User: What is the target, and where does the binder sit on it?

Advisor: It is an SP-RING-type domain-containing protein from the tick Amblyomma americanum, possibly just one domain of it. The site spans helices, a strand and nearby loops.

User: The binder is a helical miniprotein of 85 residues, and these are the sequences.

Target: MFLPTCASCGVQVSLDCPLAQRTINIPCRGVRCGHAQCFDVYSYLGCHEATLEPSWCCPVCREKVFVQDIRVDVFTLNILIRAGARFNAVELRADGSCEFPTSGDDRNVSGGKDSSAKAEAAP

Starting binder: QSAIELLKEYIRRMLKKMMRKLPDADEDEKRMLRELMEQFEEKMEEIEEKADELDEEELSKAFVPIIVAIRRAFRRIAIRRRRRQ

Here is the predicted structure of the unmutated complex.
Amino acid sequence: MFLPTCASCGVQVSLDCPLAQRTINIPCRGVRCGHAQCFDVYSYLGCHEATLEPSWCCPVCREKVFVQDIRVDVFTLNILIRAGARFNAVELRADGSCEFPTSGDDRNVSGGKDSSAKAEAAP
Amino acid sequence: QSAIELLKEYIRRMLKKMMRKLPDADEDEKRMLRELMEQFEEKMEEIEEKADELDEEELSKAFVPIIVAIRRAFRRIAIRRRRRQ
Repeated sequence: MFLPTCASCGVQVSLDCPLAQRTINIPCRGVRCGHAQCFDVYSYLGCHEATLEPSWCCPVCREKVFVQDIRVDVFTLNILIRAGARFNAVELRADGSCEFPTSGDDRNVSGGKDSSAKAEAAP
Repeated sequence: QSAIELLKEYIRRMLKKMMRKLPDADEDEKRMLRELMEQFEEKMEEIEEKADELDEEELSKAFVPIIVAIRRAFRRIAIRRRRRQ
């Protein structure tokens, strides 16, 4: 009740690109993306230019993101600089603040690494 | 630091990394990299003139094409290097 409720007040966001599975260098989203999760500009371009049948779909929400739809995410860019490659996730709170997890705690059931599994059960 | 400064530093690091990994670059590769460096520096001067007023959309329209050009240069060099192996 206590810690799970407090933990669910924020949203865990990965600092790793879902396409490259390594730290995002230049974080972006598409103009129509409604999610906090970013992907890497360089990796996104490479993924779709290397494929014979490129989808140009966001790896998170599947909305169309053509090159002209790419938007650099300044908020996440600042987080990445502060993280200094030491963290692979950040918790975004409702008040706009952010907090870095301790790496040893990522293995806990309530950790951010299983946030998508929880989303699996709820909406 | 502004988002423009951070993006400029990132692109400079990408280009520097590219230059350091290509000690064997042929004359075409060297010319391509020099032209890219010149285009980048000209673009940076334009962006600095606008720095106080760029929102995220304008920032993206300024920097994403540069990243595209860098990626294309890396891809062309990588293809050439596989053929030279």

Which residues meet, and how are substitutions judged?

Advisor: The binder's first and third helices face target residues that include Asn25 and Ile26 in a loop, Ile70 to Val72 in a strand, and the helical stretches Val41 to Glu49 and Val74 to Ile81. Each round compares one binder substitution with the running best. All structures and outcomes here are computed predictions, not measurements.

User: Does R71I, in the third helix, confer improved recognition of the target?

Advisor: No, predicted recognition is about the same, so the starting design remains the running best. The binder's Arg71 lies against target Tyr42, Leu45 and Gly46 and forms a salt bridge with Glu49. Isoleucine gives up the bridge and Gly46 but reaches Val41, so hydrophobic contact may offset the loss.

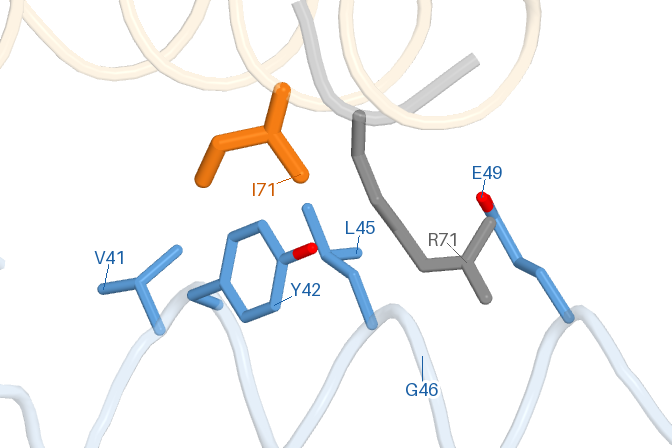
R71I beside target Val41, Tyr42, Leu45, Gly46 and Glu49, with the old side chain gray, the new one orange and target residues blue. The close-ups each come from a single predicted structure, whose polar contacts are dashed; the text counts only contacts that most of the models share.

User: Explain how L7H changes binding.

Advisor: It severely erodes predicted binding. Leu7, in the binder's first helix, nestles among target Ile26, Val72 and Leu77. With histidine, the binder cannot be placed reliably. A polar ring probably suits this oily patch poorly.

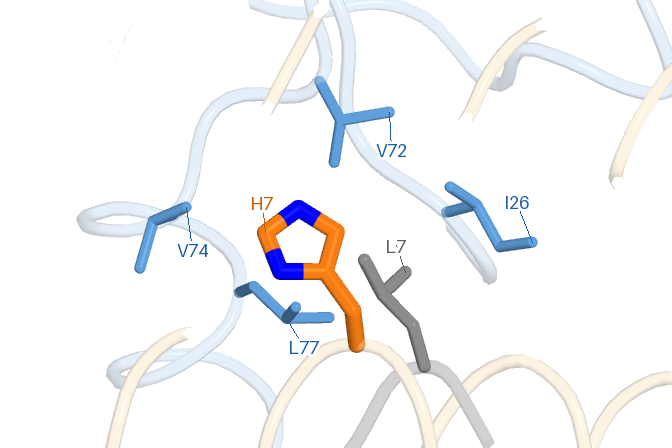
L7H with target Ile26, Val72, Val74 and Leu77.

User: Would the E56D variant hurt the binder's grip?

Advisor: Yes, it is predicted to weaken binding. Glu56, in the binder's third helix, touches target Val74 and hydrogen-bonds to its backbone, despite the like charge of target Asp73 nearby. Aspartate keeps no consistent contact, presumably because it is one carbon too short.

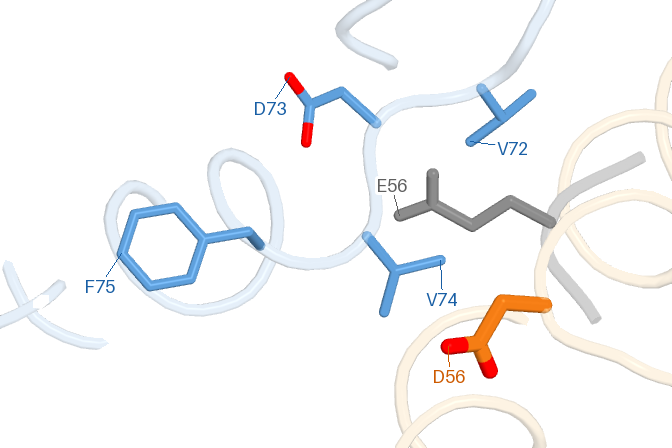
E56D with target Val72, Asp73, Val74 and Phe75.

User: Does V64M improve recognition of the target?

Advisor: No, predicted recognition worsens sharply. Val64, in the binder's third helix, rests on Ile70 of the target's strand, and methionine leaves no dependable model of the complex. Both side chains are hydrophobic, so the likely trouble is fitting a longer one into a tight space.

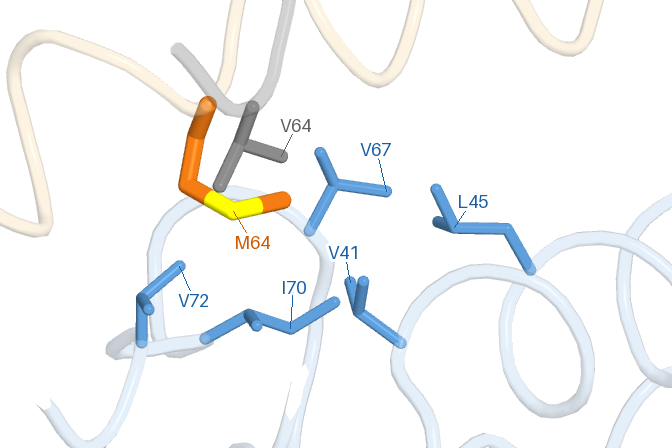
V64M with target Val41, Leu45, Val67, Ile70 and Val72.

User: Briefly, how does R71M change binding?

Advisor: It erodes predicted binding. Methionine keeps target Tyr42 and Leu45 but loses Gly46 and the Glu49 salt bridge, while the binder's Glu56 lets go of target Val74. Isoleucine loses the bridge without a penalty, so the difference may be that methionine gains no contact with Val41 in return.

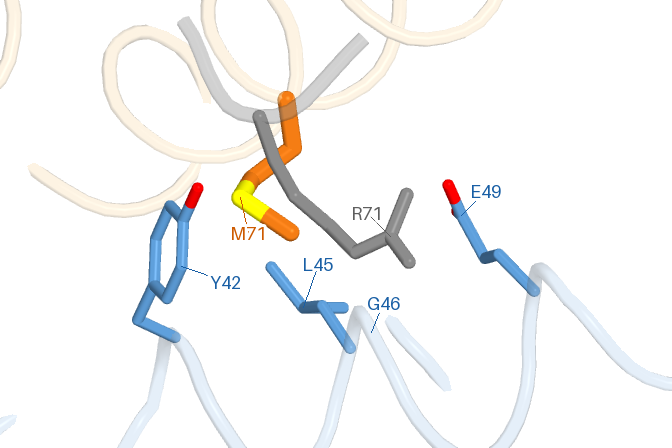
R71M with target Tyr42, Leu45, Gly46 and Glu49.

User: Would F74I loosen the binder's hold?

Advisor: No, binding is expected to hold steady, and the running best is unchanged. The binder's Phe74, in the third helix, only grazes target Tyr42, and isoleucine does likewise. The aromatic ring seems to add little at this edge.

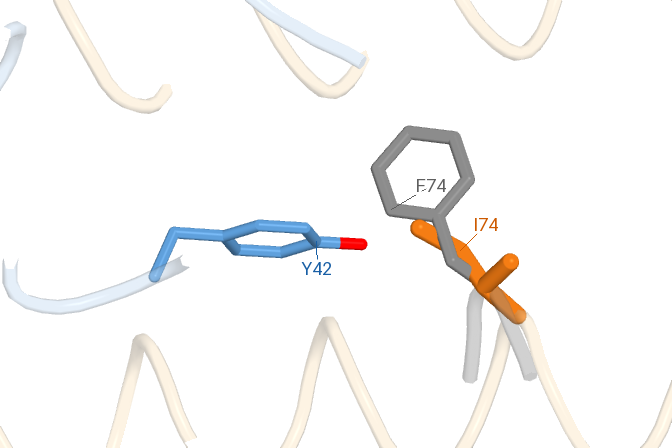
F74I with target Tyr42.

User: Does V68I give better recognition of the target?

Advisor: No, recognition worsens in the prediction. At this third-helix position, valine and isoleucine both lean on target Leu45, so the contacts do not explain the drop. The extra carbon may simply crowd a close fit.

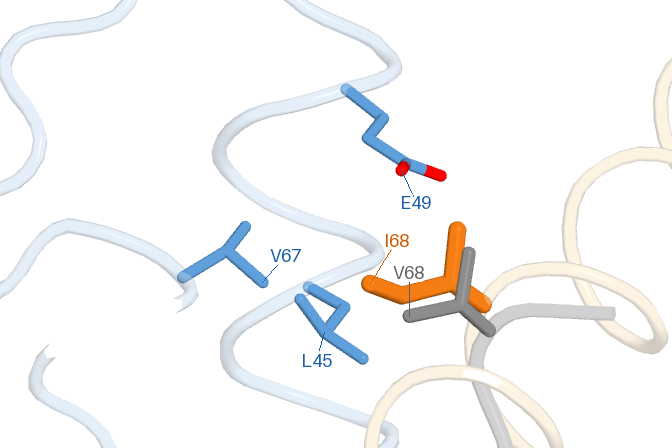
V68I with target Leu45, Glu49 and Val67.

User: What does I67K do to binding?

Advisor: It greatly erodes predicted binding. Ile67, in the binder's third helix, sits against target Ile26, Val41, Tyr42 and Leu45. With lysine, no trustworthy bound arrangement emerges. Burying a charge among these side chains would cost it its water and offer no acidic partner.

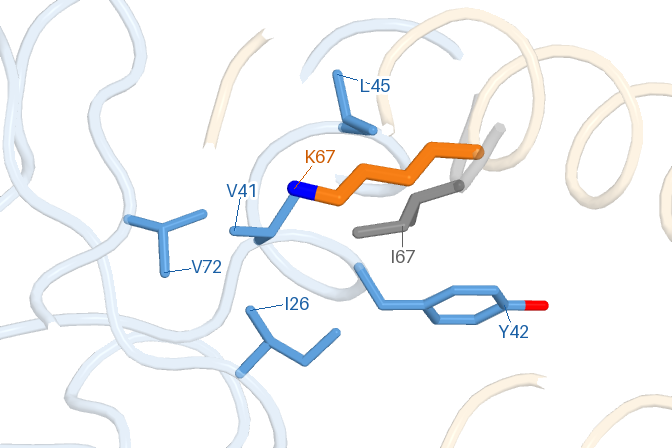
I67K laid onto the earlier design's pose, with target Ile26, Val41, Tyr42, Leu45 and Val72.

User: Would the L7K variant hurt the grip on the target?

Advisor: Yes, it is predicted to weaken binding drastically. Leucine's fit with target Ile26, Val72 and Leu77 gives way to an uncertain placement of the whole binder. Together with histidine, this suggests that the patch needs a nonpolar partner.

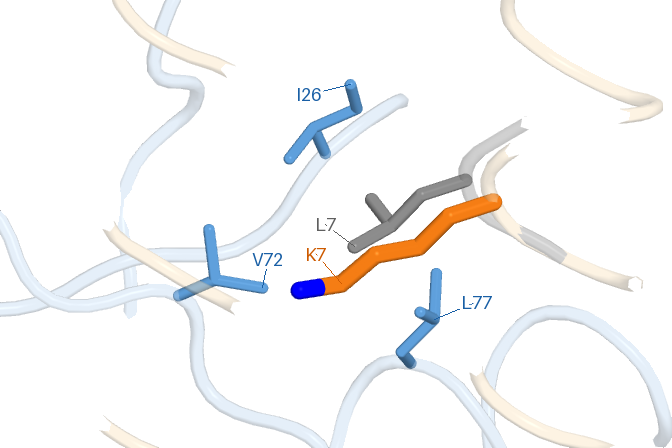
L7K laid onto the earlier design's pose, with target Ile26, Val72 and Leu77.

User: Does R71E confer improved recognition?

Advisor: No, predicted recognition is far worse, and the complex is no longer modelled with confidence. Glutamate would put a negative charge where arginine pairs with target Glu49, next to hydrophobic Leu45. Repulsion plausibly explains why it fares worse than the uncharged replacements.

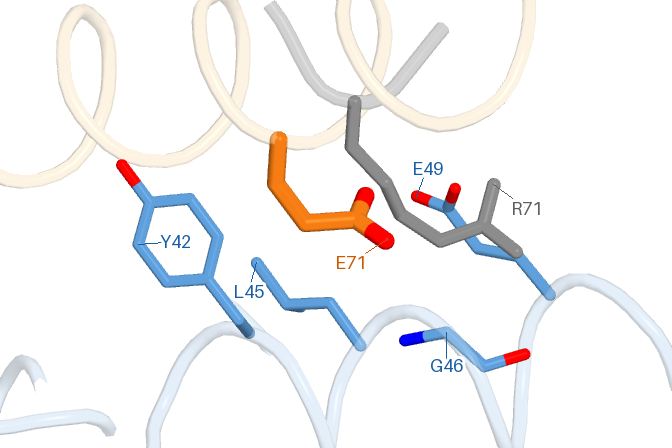
R71E with target Tyr42, Leu45, Gly46 and Glu49.

User: Explain briefly how E35R changes binding.

Advisor: It boosts predicted binding, and this variant becomes the running best. Position 35 lies in the binder's second helix, where neither residue touches the target consistently. Elsewhere, binder Leu7 loses target Val72 and Leu77, and binder Ile67 loses Tyr42, so contacts do not account for the gain. An effect on overall charge or the binder's fold is possible.

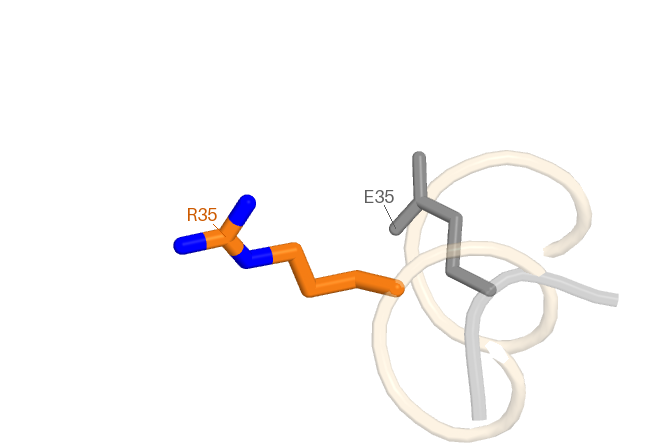
E35R, with no target residue close enough to be drawn.

User: Would adding R71F hurt the binder's grip?

Advisor: Yes, predicted binding is weaker, so the running best keeps arginine. Phenylalanine still covers target Tyr42, Leu45 and Gly46 but cannot form the Glu49 salt bridge, and some first-helix contacts rearrange. The ring apparently gains too little to replace that pairing.

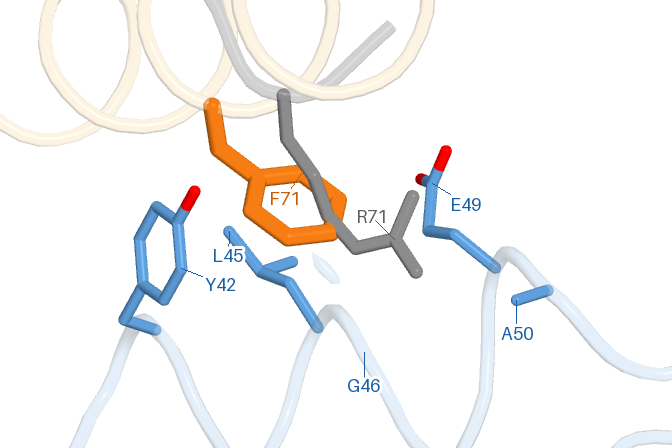
R71F with target Tyr42, Leu45, Gly46, Glu49 and Ala50.

User: Does M18L improve recognition of the target?

Advisor: Yes, predicted recognition improves, and M18L joins E35R in the running best. Neither side chain at this first-helix position makes lasting contact with the target, leaving the gain unexplained. Leucine is less flexible and might steady the binder's helices.

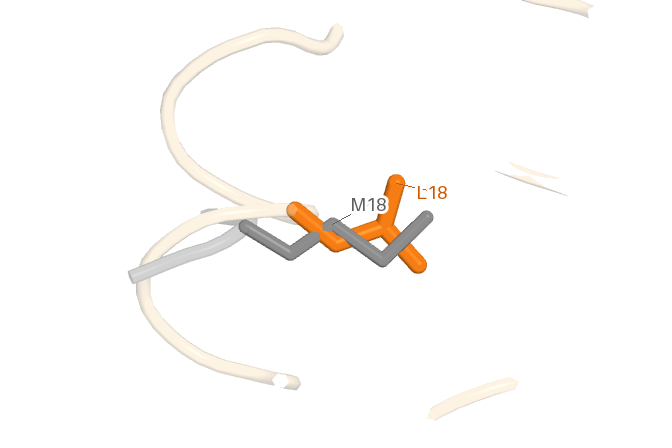
M18L, with no target residue near enough to be drawn.

User: How, in short, does L59Q change binding?

Advisor: It erodes predicted binding heavily. The binder's Leu59, in the third helix, just brushes target Val72 and Val74, and glutamine loses even that. Binder Glu56 and Ser60 also lose hydrogen bonds to the backbone of target Val74 and Val72, respectively. Leucine may therefore help hold this end of the helix in position.

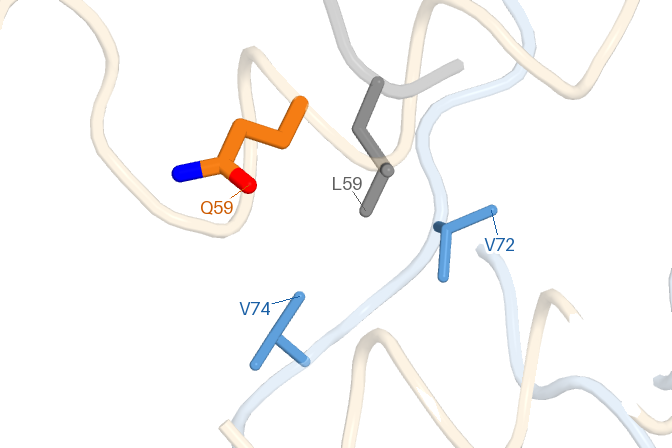
L59Q with target Val72 and Val74.

User: Would the Y10Q variant weaken the hold on the target?

Advisor: No, it is predicted to improve it, and Y10Q enters the running best. Tyr10, in the binder's first helix, lies against target Asn25 and Ile26. Glutamine hydrogen-bonds to the Asn25 backbone, keeps Ile26 and reaches Leu77. The binder also shifts, bringing its Leu18 onto target Tyr42 and its Ile67 onto Ile26. A slimmer side chain that can bond to the loop may allow a better seating.

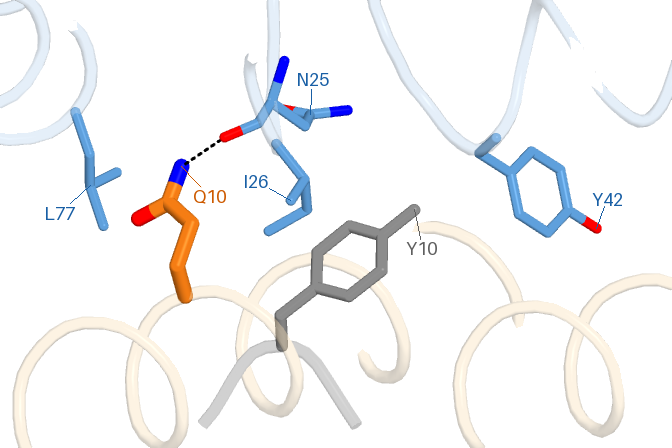
Y10Q with target Asn25, Ile26, Tyr42 and Leu77.

User: Does R71F confer improved recognition in this running best?

Advisor: No, predicted recognition is essentially unaffected, and arginine stays. The binder's Arg71 now touches target Tyr42, Leu45 and Gly46 without bridging to Glu49. Phenylalanine keeps those contacts and also lies against Glu49. Having no salt bridge to lose may be why the substitution costs less than before.

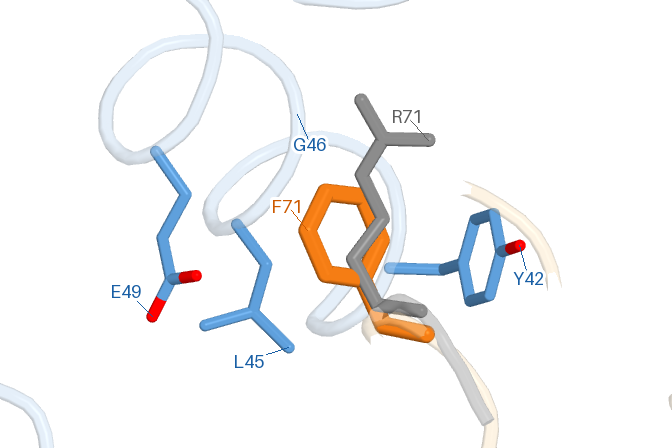
R71F with target Tyr42, Leu45, Gly46 and Glu49.

User: Which design comes out best overall?

Advisor: The one carrying E35R, M18L and Y10Q. It is predicted to bind far better than the starting design, and its interface is modelled confidently.

Its sequence is: QSAIELLKEQIRRMLKKLMRKLPDADEDEKRMLRRLMEQFEEKMEEIEEKADELDEEELSKAFVPIIVAIRRAFRRIAIRRRRRQ

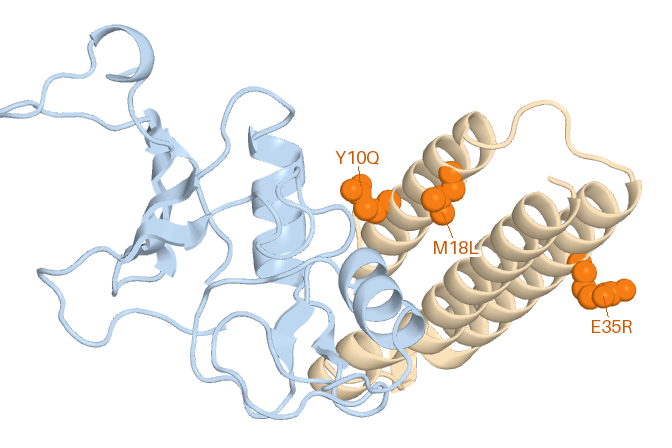
The whole final complex, with the target pale blue, the binder pale orange and the side chains that differ from the start as orange spheres.

User: What does this target want from a binder?

Advisor: The predictions favor a closely fitted hydrophobic center. Binder Leu7 meets target Val72 and Leu77, and binder Ile67 meets Ile26 and Val41. The binder's compact Val64 and Val68 rest on target Ile70 and Leu45, while its Met14 and Leu18 cover Tyr42. Leucine is also preferred to glutamine at binder position 59, despite little direct contact.

Polar partners line the rim. Binder Gln10 and Lys17 hydrogen-bond to target Asn25, binder Ser60 bonds backbone to backbone with Val72, and binder Glu57 pairs with the target's Arg71. Target Glu49 ends up in a salt bridge with binder Arg72, with its backbone bonded to binder Arg75. Of these, only Gln10 is tested by substitution. The binder's own Arg71 covers target Tyr42, Leu45 and Gly46, and nothing tried there beats it, though isoleucine and phenylalanine each match it in one setting. Away from the interface, arginine is favored at binder position 35 for unclear reasons.

The predictions argue against polar or charged side chains at binder positions 7 and 59, lysine at 67, larger residues at 64 and 68, shortening Glu56, and an acidic residue at 71, facing the target's Glu49.